Editing a minibinder against an Acetobacter DinB family protein

The target is a DinB family protein from Acetobacter, or possibly one domain of it. The site is a mostly helical surface bordered by strands and loops, and a 69-residue minibinder lies against it using its second and third helices.

Target sequence: MLKDIMIYKKWIDDNAINSLLEAEKDKCQKSIDDIRFWLAHINIVDQIFKAHLSGQKHDYTSTVTHDLPPIQDIIESIHETDQWFIDYAETLDGNNPNKPIDFIFTDGSPGTLTPSEMLTHLLTHGLYHLSVLDQKISEHGYGLKGVLLTTHKKSLSK

Starting binder: RRFTADDLEELQAYALDLFYEYGGDDDNSDEQAQALQIVAEALLLIADSDEPFDLEKLKAILDLFFRNR

Backbone model:
Amino acid sequence: MLKDIMIYKKWIDDNAINSLLEAEKDKCQKSIDDIRFWLAHINIVDQIFKAHLSGQKHDYTSTVTHDLPPIQDIIESIHETDQWFIDYAETLDGNNPNKPIDFIFTDGSPGTLTPSEMLTHLLTHGLYHLSVLDQKISEHGYGLKGVLLTTHKKSLSK
Amino acid sequence: RRFTADDLEELQAYALDLFYEYGGDDDNSDEQAQALQIVAEALLLIADSDEPFDLEKLKAILDLFFRNR
């Protein structure tokens, strides 16, 4: 179910946010910078596909920025987009058709994806980057509490 | 229908081939390879639970990831 996939994505994002807040509390700037950068990147990609899914334009010309938003703005944006994707996925199981959407990648090349393919991509994109990040920040004691789907499912039954 | 160990191996090998084609980050190569194994396993577990299994569709999702990573 696409809703369950977006709930899994939110769970990973929340684990990364918790690691960011722990690193911020301890003033571990290297871990703060690493987590902040990759969460901002993930959020830009999420915002781009939210625009495609809702038929709106966006102004991003790149998925990477060196002018990172404040930590709290990143957290609020992630919470908003993750909830939006969960709500959107629920409509795909009901009233919204899963019809292909034409769009333009930030490099100017054309793309065509269904909403279900876009949502699945958002999971795999975030999971990849946060899995790489998790390994790096674990060396400093700020590893994510979990990234695996099996770990997520265990957490639901507790 | 259910995926096999060979299906997982095939998807993980496909992901690694794409990774090396698009130029892996030498500083993070082991971490990236492990992350790709995690992604491939998550895709197979999701596909096994909700719809008819289609390995070629999962490969297409991986292609999209490397284009927009």
């Amino acid at each position: 179910m696409l809703k369950d996939i977006m709930i899994y994505k939110k769970w990973i994002d929340d684990n990364a946010i918790n690691s960011l807040l722990e690193a911020e509390k301890d003033k571990c700037q290297k871990s703060i910078d690493d987590i902040r950068f990759w969460l901002a990147h993930i959020n830009i990609v999420d915002q781009i596909f939210k625009a495609h899914l809702s038929g709106q334009k966006h102004d991003y010309t790149s998925t990477v920025t060196h002018d990172l938003p404040p930590i709290q703005d990143i957290i609020e944006s992630i919470h908003e987009t993750d909830q939006w994707f969960i709500d959107y996925a629920e409509t795909l199981d009901g009233n919204n058709p899963n019809k292909p959407i034409d769009f333009i990648f930030t490099d100017g090349s054309p793309g065509t994806l269904t909403p279900s393919e876009m949502l699945t991509h958002l999971l795999t994109h975030g999971l990849y980057h946060l899995s790489v990040l998790d390994q790096k920040i674990s060396e400093h004691g700020y590893g994510l509490k979990g990234v695996l789907l099996t770990t997520h499912k265990k957490s639901l039954s507790k | 229908r259910r995926f096999t160990a060979d299906d997982l191996e095939e998807l993980q090998a496909y992901a690694l081939d794409l990774f090396y084609e698009y130029g892996g980050d030498d500083d993070n190569s082991d971490e990236q390879a492990q992350a790709l194994q995690i992604v491939a396993e998550a895709l197979l577990l999701i596909a096994d639970s909700d719809e008819p299994f289609d390995l070629e569709k999962l490969k297409a999702i991986l292609d999209l990831f490397f284009r927009n990573r």

All structures and outcomes here are computed, so statements about binding describe a predicted interface that no experiment has checked. Each mutant is made from the best design so far, called the reference, and compared with it.

1. The Leu43Ala mutant is predicted to be a far worse binder than the reference. Leu43, in binder helix 2, rests against target Thr124, and with alanine there the binder cannot be placed reliably. A lone methyl group probably leaves too much space unfilled. Leucine stays.

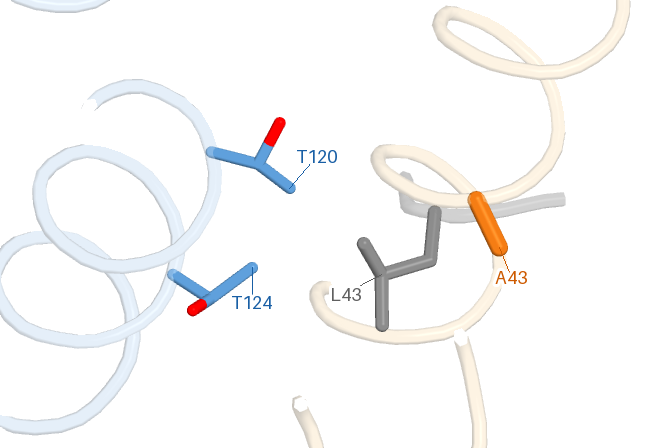
Leu43Ala, with the old side chain in gray, the new one in orange, and target Thr120 and Thr124 in blue. Each close-up shows one of several predicted models, with close polar atoms joined by dashes; only those that persist from model to model count as bonds in the text.

2. Introduce Ala35Val, Leu43Arg, Leu45Pro and Asn68Tyr, and you get a steep decline in predicted binding. The original residues touch target Tyr128 and Ser131 (position 35), Thr124 (43), Leu149 (45) and Phe105 (68), while the mutant yields no trustworthy complex. A proline within helix 2 and a charge at 43 are plausible culprits, but their effects cannot be separated. All four edits are dropped.

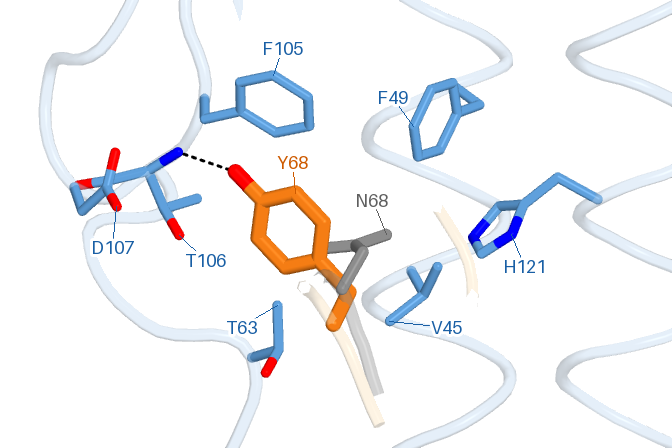
Asn68Tyr among target residues including Val45, Phe49, Phe105 and His121.

3. The consequence of Arg69Met is stronger predicted binding. The binder's terminal residue keeps its backbone hydrogen bond to target His41 and now also leans on Tyr128, while binder Phe53 picks up target Thr120. An uncharged, flexible side chain may suit the tyrosine ring better. This becomes the reference.

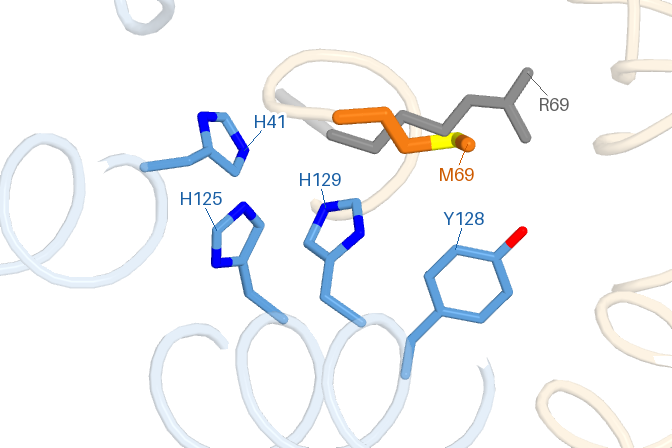
Arg69Met with target His41, His125, Tyr128 and His129.

4. The effect of Ala42Thr with Phe65Met on modelled binding is favorable. In helix 2, Ala42 only grazes the target, whereas threonine sits against its Leu127. In helix 3, Phe65 contacts target His125 and Tyr128, and methionine contacts Thr124 and Tyr128. A snugger fit at either position may outweigh the contacts lost by binder Gln32, Phe53 and Lys57, the last a salt bridge to target Glu117. Both edits carry forward.

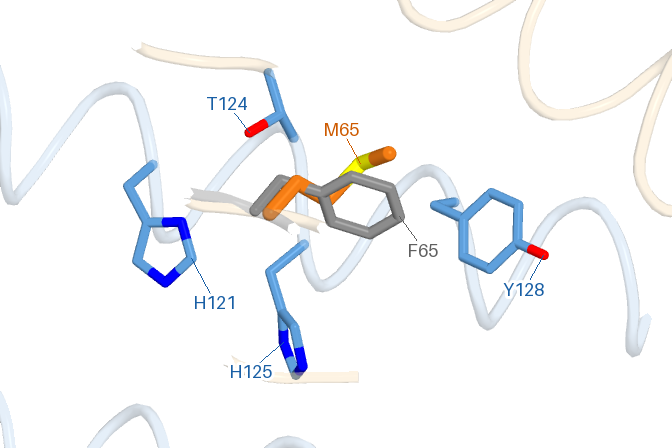
Phe65Met with target His121, Thr124, His125 and Tyr128.

5. Asp30Asn and Ile61Thr, placed in the reference, leave predicted binding about where it was. Position 30 only brushes target Gln135 either way. Ile61 in helix 3 reaches target Glu117, Thr120 and Thr124, and the smaller threonine keeps only Thr124. Binder Gln32 regains target Tyr128, which may offset the loss. Neither edit is kept.

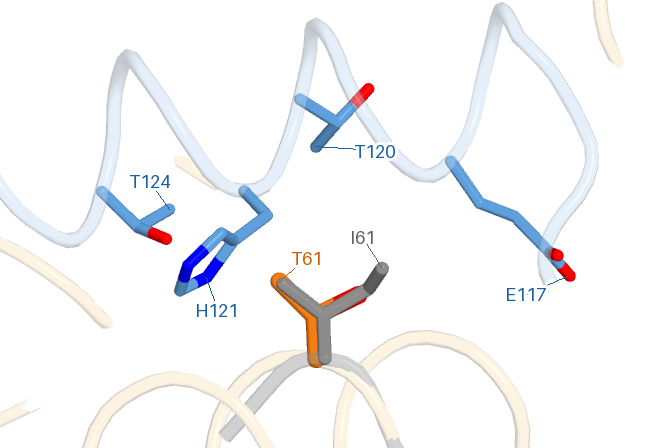
Ile61Thr with target Glu117, Thr120, His121 and Thr124.

6. Think of Ala35Thr as a downgrade to predicted binding. Ala35 in helix 2 nestles against target Tyr128 and Ser131, while threonine touches Tyr128 and Val132 and hydrogen bonds to Gln135. Despite gains elsewhere, binder Glu31 loses its backbone hydrogen bond to target Gln135, and binder Gln34 loses its contact there too. The branched side chain may nudge this stretch of helix out of position, and alanine stays.

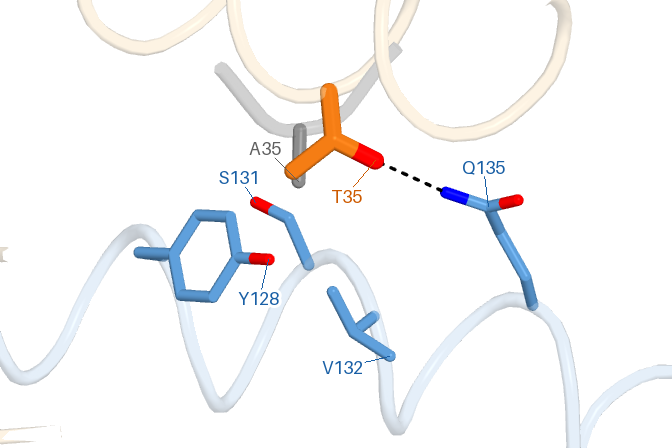
Ala35Thr with target Tyr128, Ser131, Val132 and Gln135.

7. The Asn68Thr mutant is predicted to bind about as well as the reference. At the end of helix 3, both residues touch target His121 and hydrogen bond to it, which suggests a hydroxyl can stand in for the amide. A backbone hydrogen bond to target His125 goes, and binder Met65 gains contact with that histidine. The reference stands.

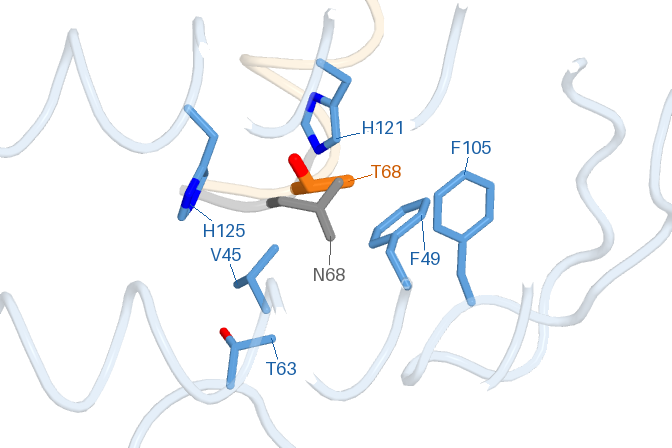
Asn68Thr among target residues including Phe49, Phe105, His121 and His125.

8. Introduce Asp30Glu and Leu43Gln, and predicted binding falls sharply, with no dependable placement of the binder. Asp30 hardly reaches target Gln135, so suspicion falls on the loss of Leu43 against target Thr124. Glutamine is similar in size but polar, which hints that hydrophobicity matters here as well as bulk. Both edits are discarded.

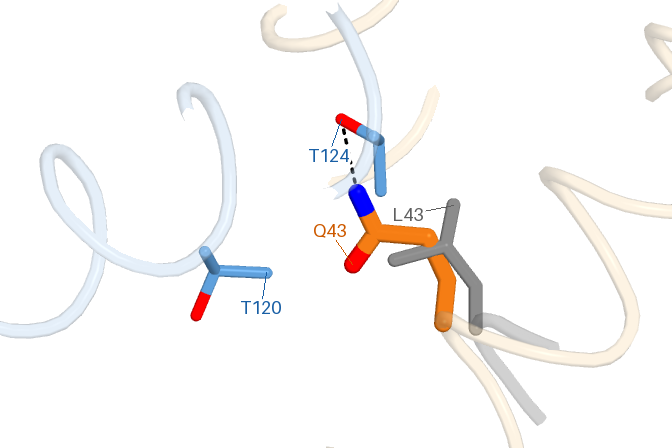
Leu43Gln with target Thr120 and Thr124.

9. The consequence of Val39Ile is essentially preserved binding in the model. Both side chains project from helix 2 onto target Thr124, Leu127 and Tyr128, so there appears to be room for an extra carbon. Binder Phe53 gains target Ser116 and Thr120 without clear benefit, and valine stays.

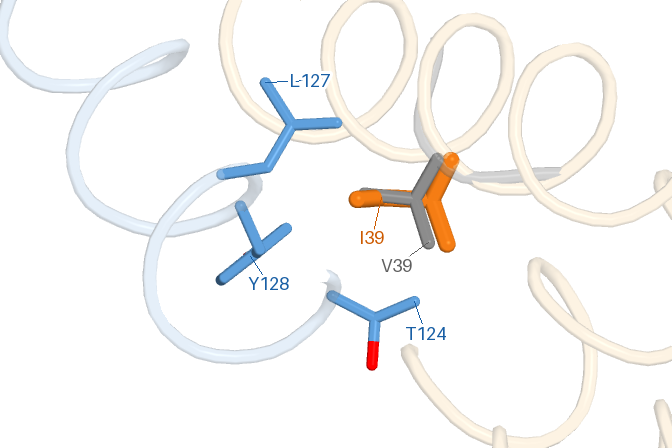
Val39Ile with target Thr124, Leu127 and Tyr128.

10. The effect of Arg67Lys on computed binding is favorable. Either residue in helix 3 lies against target Phe105, forms a salt bridge with Asp107 and hydrogen bonds to Ser109, so the local contacts do not explain the gain. Farther off, binder Phe53 settles onto target Ser116, Glu117 and Thr120, which may contribute. Lys67 joins the reference.

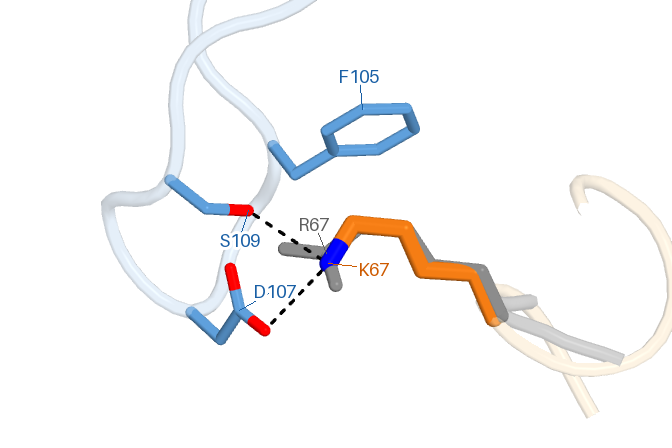
Arg67Lys with target Phe105, Asp107 and Ser109.

11. Asn28Asp and Gln34Met, placed in the reference, leave expected binding roughly unchanged. At binder loop position 28, a hydrogen bond to target Lys136 becomes a salt bridge, while position 34 touches target Gln135 before and after. An ion pair can earn little when water competes for the charges, as may happen here. The pair of edits is set aside.

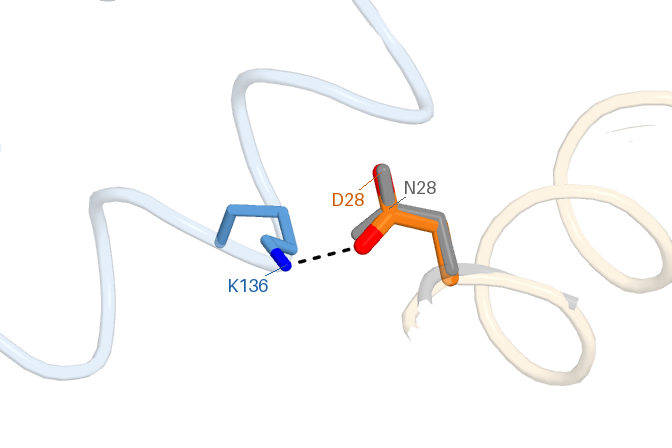
Asn28Asp with target Lys136.

12. Think of Ile46Lys as a large downgrade to predicted binding. Like isoleucine, lysine reaches from helix 2 to target Ile5, but binder Phe53 loses its hold on target Ser116, Glu117 and Thr120. The likely cost is a charge brought into nonpolar surroundings, which shows why keeping a contact need not mean keeping its value. Isoleucine stays.

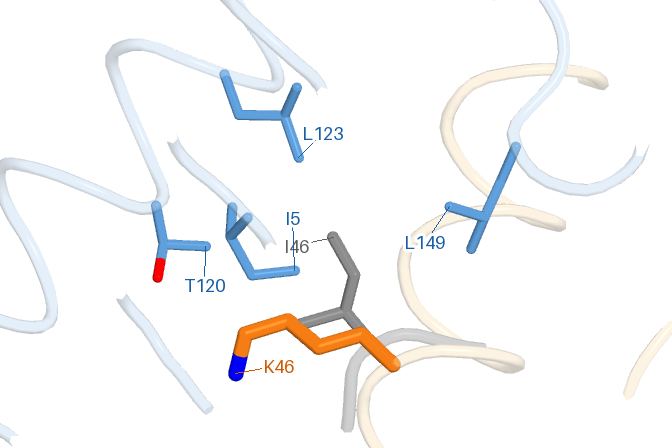
Ile46Lys with target Ile5, Thr120, Leu123 and Leu149.

13. The mutant combining Asn28Asp, Gln32Asp, Gln34Arg and Glu51Asp is predicted to be a better binder than the reference. In helix 2, Gln32 touches target Tyr128 and Val132, whereas aspartate gives up Val132 and adds a hydrogen bond to Tyr128. Arg34 keeps the contact with target Gln135, and loop positions 28 and 51 no longer hold target Lys136 and Leu2. Binder Ile61 and Met69 gain target His121 and His129 respectively, while binder Asn68 loses its packing against His121. A carboxylate is a good partner for a tyrosine hydroxyl, but no single edit can take the credit. All four carry forward.

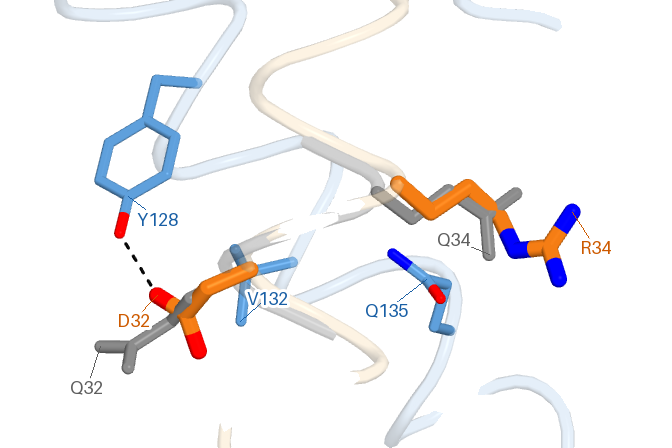
Gln32Asp and Gln34Arg with target Tyr128, Val132 and Gln135.

14. Introduce Phe53Met and you get no real shift in predicted binding. From its loop, the phenylalanine covers target Ser116, Glu117 and Thr120, while methionine touches only Thr120. The ring's broader coverage therefore seems dispensable, which argues for caution in using it to explain other outcomes. The reference keeps Phe53.

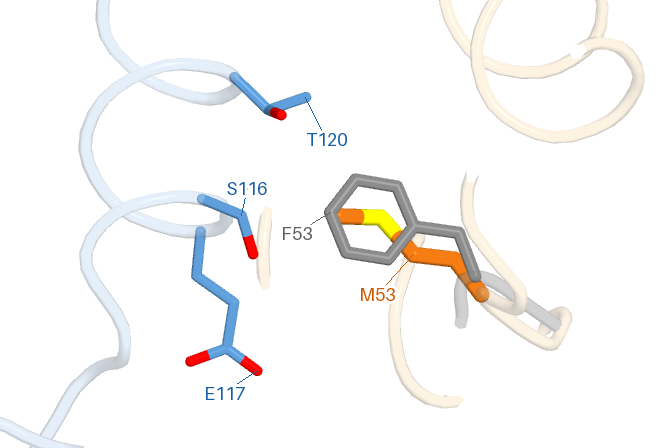
Phe53Met with target Ser116, Glu117 and Thr120.

15. The consequence of Arg34Tyr, Ile38Ser, Val39Ala and Leu64Tyr is greatly weakened predicted binding, with no convincing bound arrangement. In the reference, binder Arg34 meets target Gln135, binder Ile38 and Val39 share target Leu127, and binder Leu64 fits among target Phe105, Leu113 and His121. Shrinking 38 and 39 probably strips away hydrophobic packing, and tyrosine may be too large at 64, though none of these edits is tested alone. None is kept.

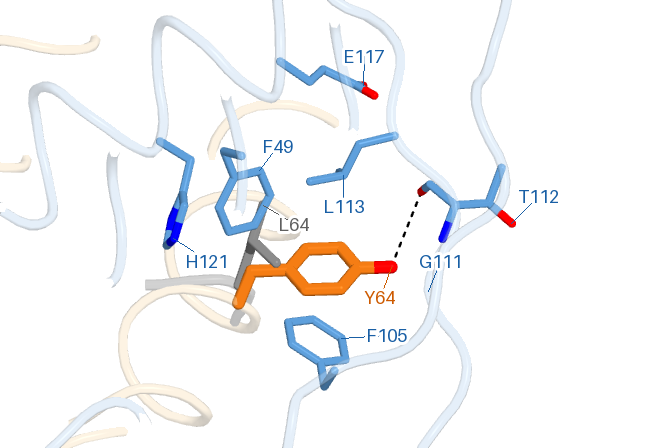
Leu64Tyr among target residues including Phe49, Phe105, Leu113 and His121.

16. The effect of Asn68Thr on the current reference is predicted to be about neutral. Asparagine now touches target Val45 and Phe49, whereas threonine touches Phe49, Phe105 and His121. Both make the hydrogen bond to target His121 and the backbone bond to His125, so the packing trade appears even. Asparagine stays.

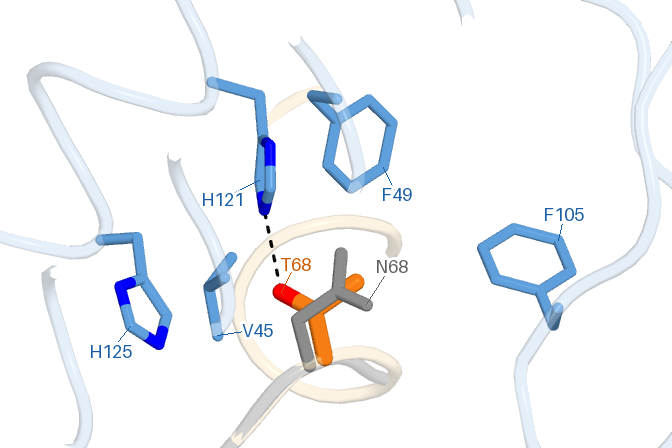
Asn68Thr with target Val45, Phe49, Phe105, His121 and His125.

The best design overall is mutant 13, which carries Asn28Asp, Gln32Asp, Gln34Arg, Ala42Thr, Glu51Asp, Phe65Met, Arg67Lys and Arg69Met. It is predicted to bind far better than the starting binder, and its interface is modelled with confidence.

Final binder: RRFTADDLEELQAYALDLFYEYGGDDDDSDEDARALQIVAETLLLIADSDDPFDLEKLKAILDLMFKNM

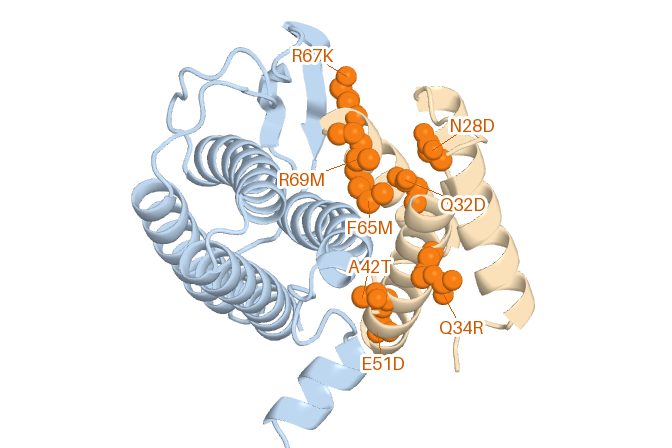
The whole final complex, with the target in pale blue, the binder in pale orange and the side chains that differ from the start as orange spheres.

So what does this target want? The predictions favor a largely hydrophobic face on binder helix 2, with Ile38 and valine or isoleucine at 39 against target Leu127, Leu43 against target Thr124, Leu45 against target Leu149, and Ile46 against target Ile5. Alanine is preferred over threonine at 35. Binder Asp32, Thr42 and Met65 also engage the target helix around Leu127 and Tyr128, although each arrived alongside other edits.

Along helix 3 and the tail, the favored design has Leu64 beside target Phe105 and Leu113, lysine at 67 paired with target Asp107, a small polar residue at 68 bonded to target His121, and methionine at 69 against target Tyr128. Binder positions 28, 34, 53 and 61 tolerate some variety. The predictions argue against shrinking Leu43, enlarging Ala35 to threonine or putting lysine at 46. With less certainty, because the edits came in groups, they also discourage polar residues at 43, proline in helix 2, small side chains at 38 and 39, and a bulky aromatic at 64.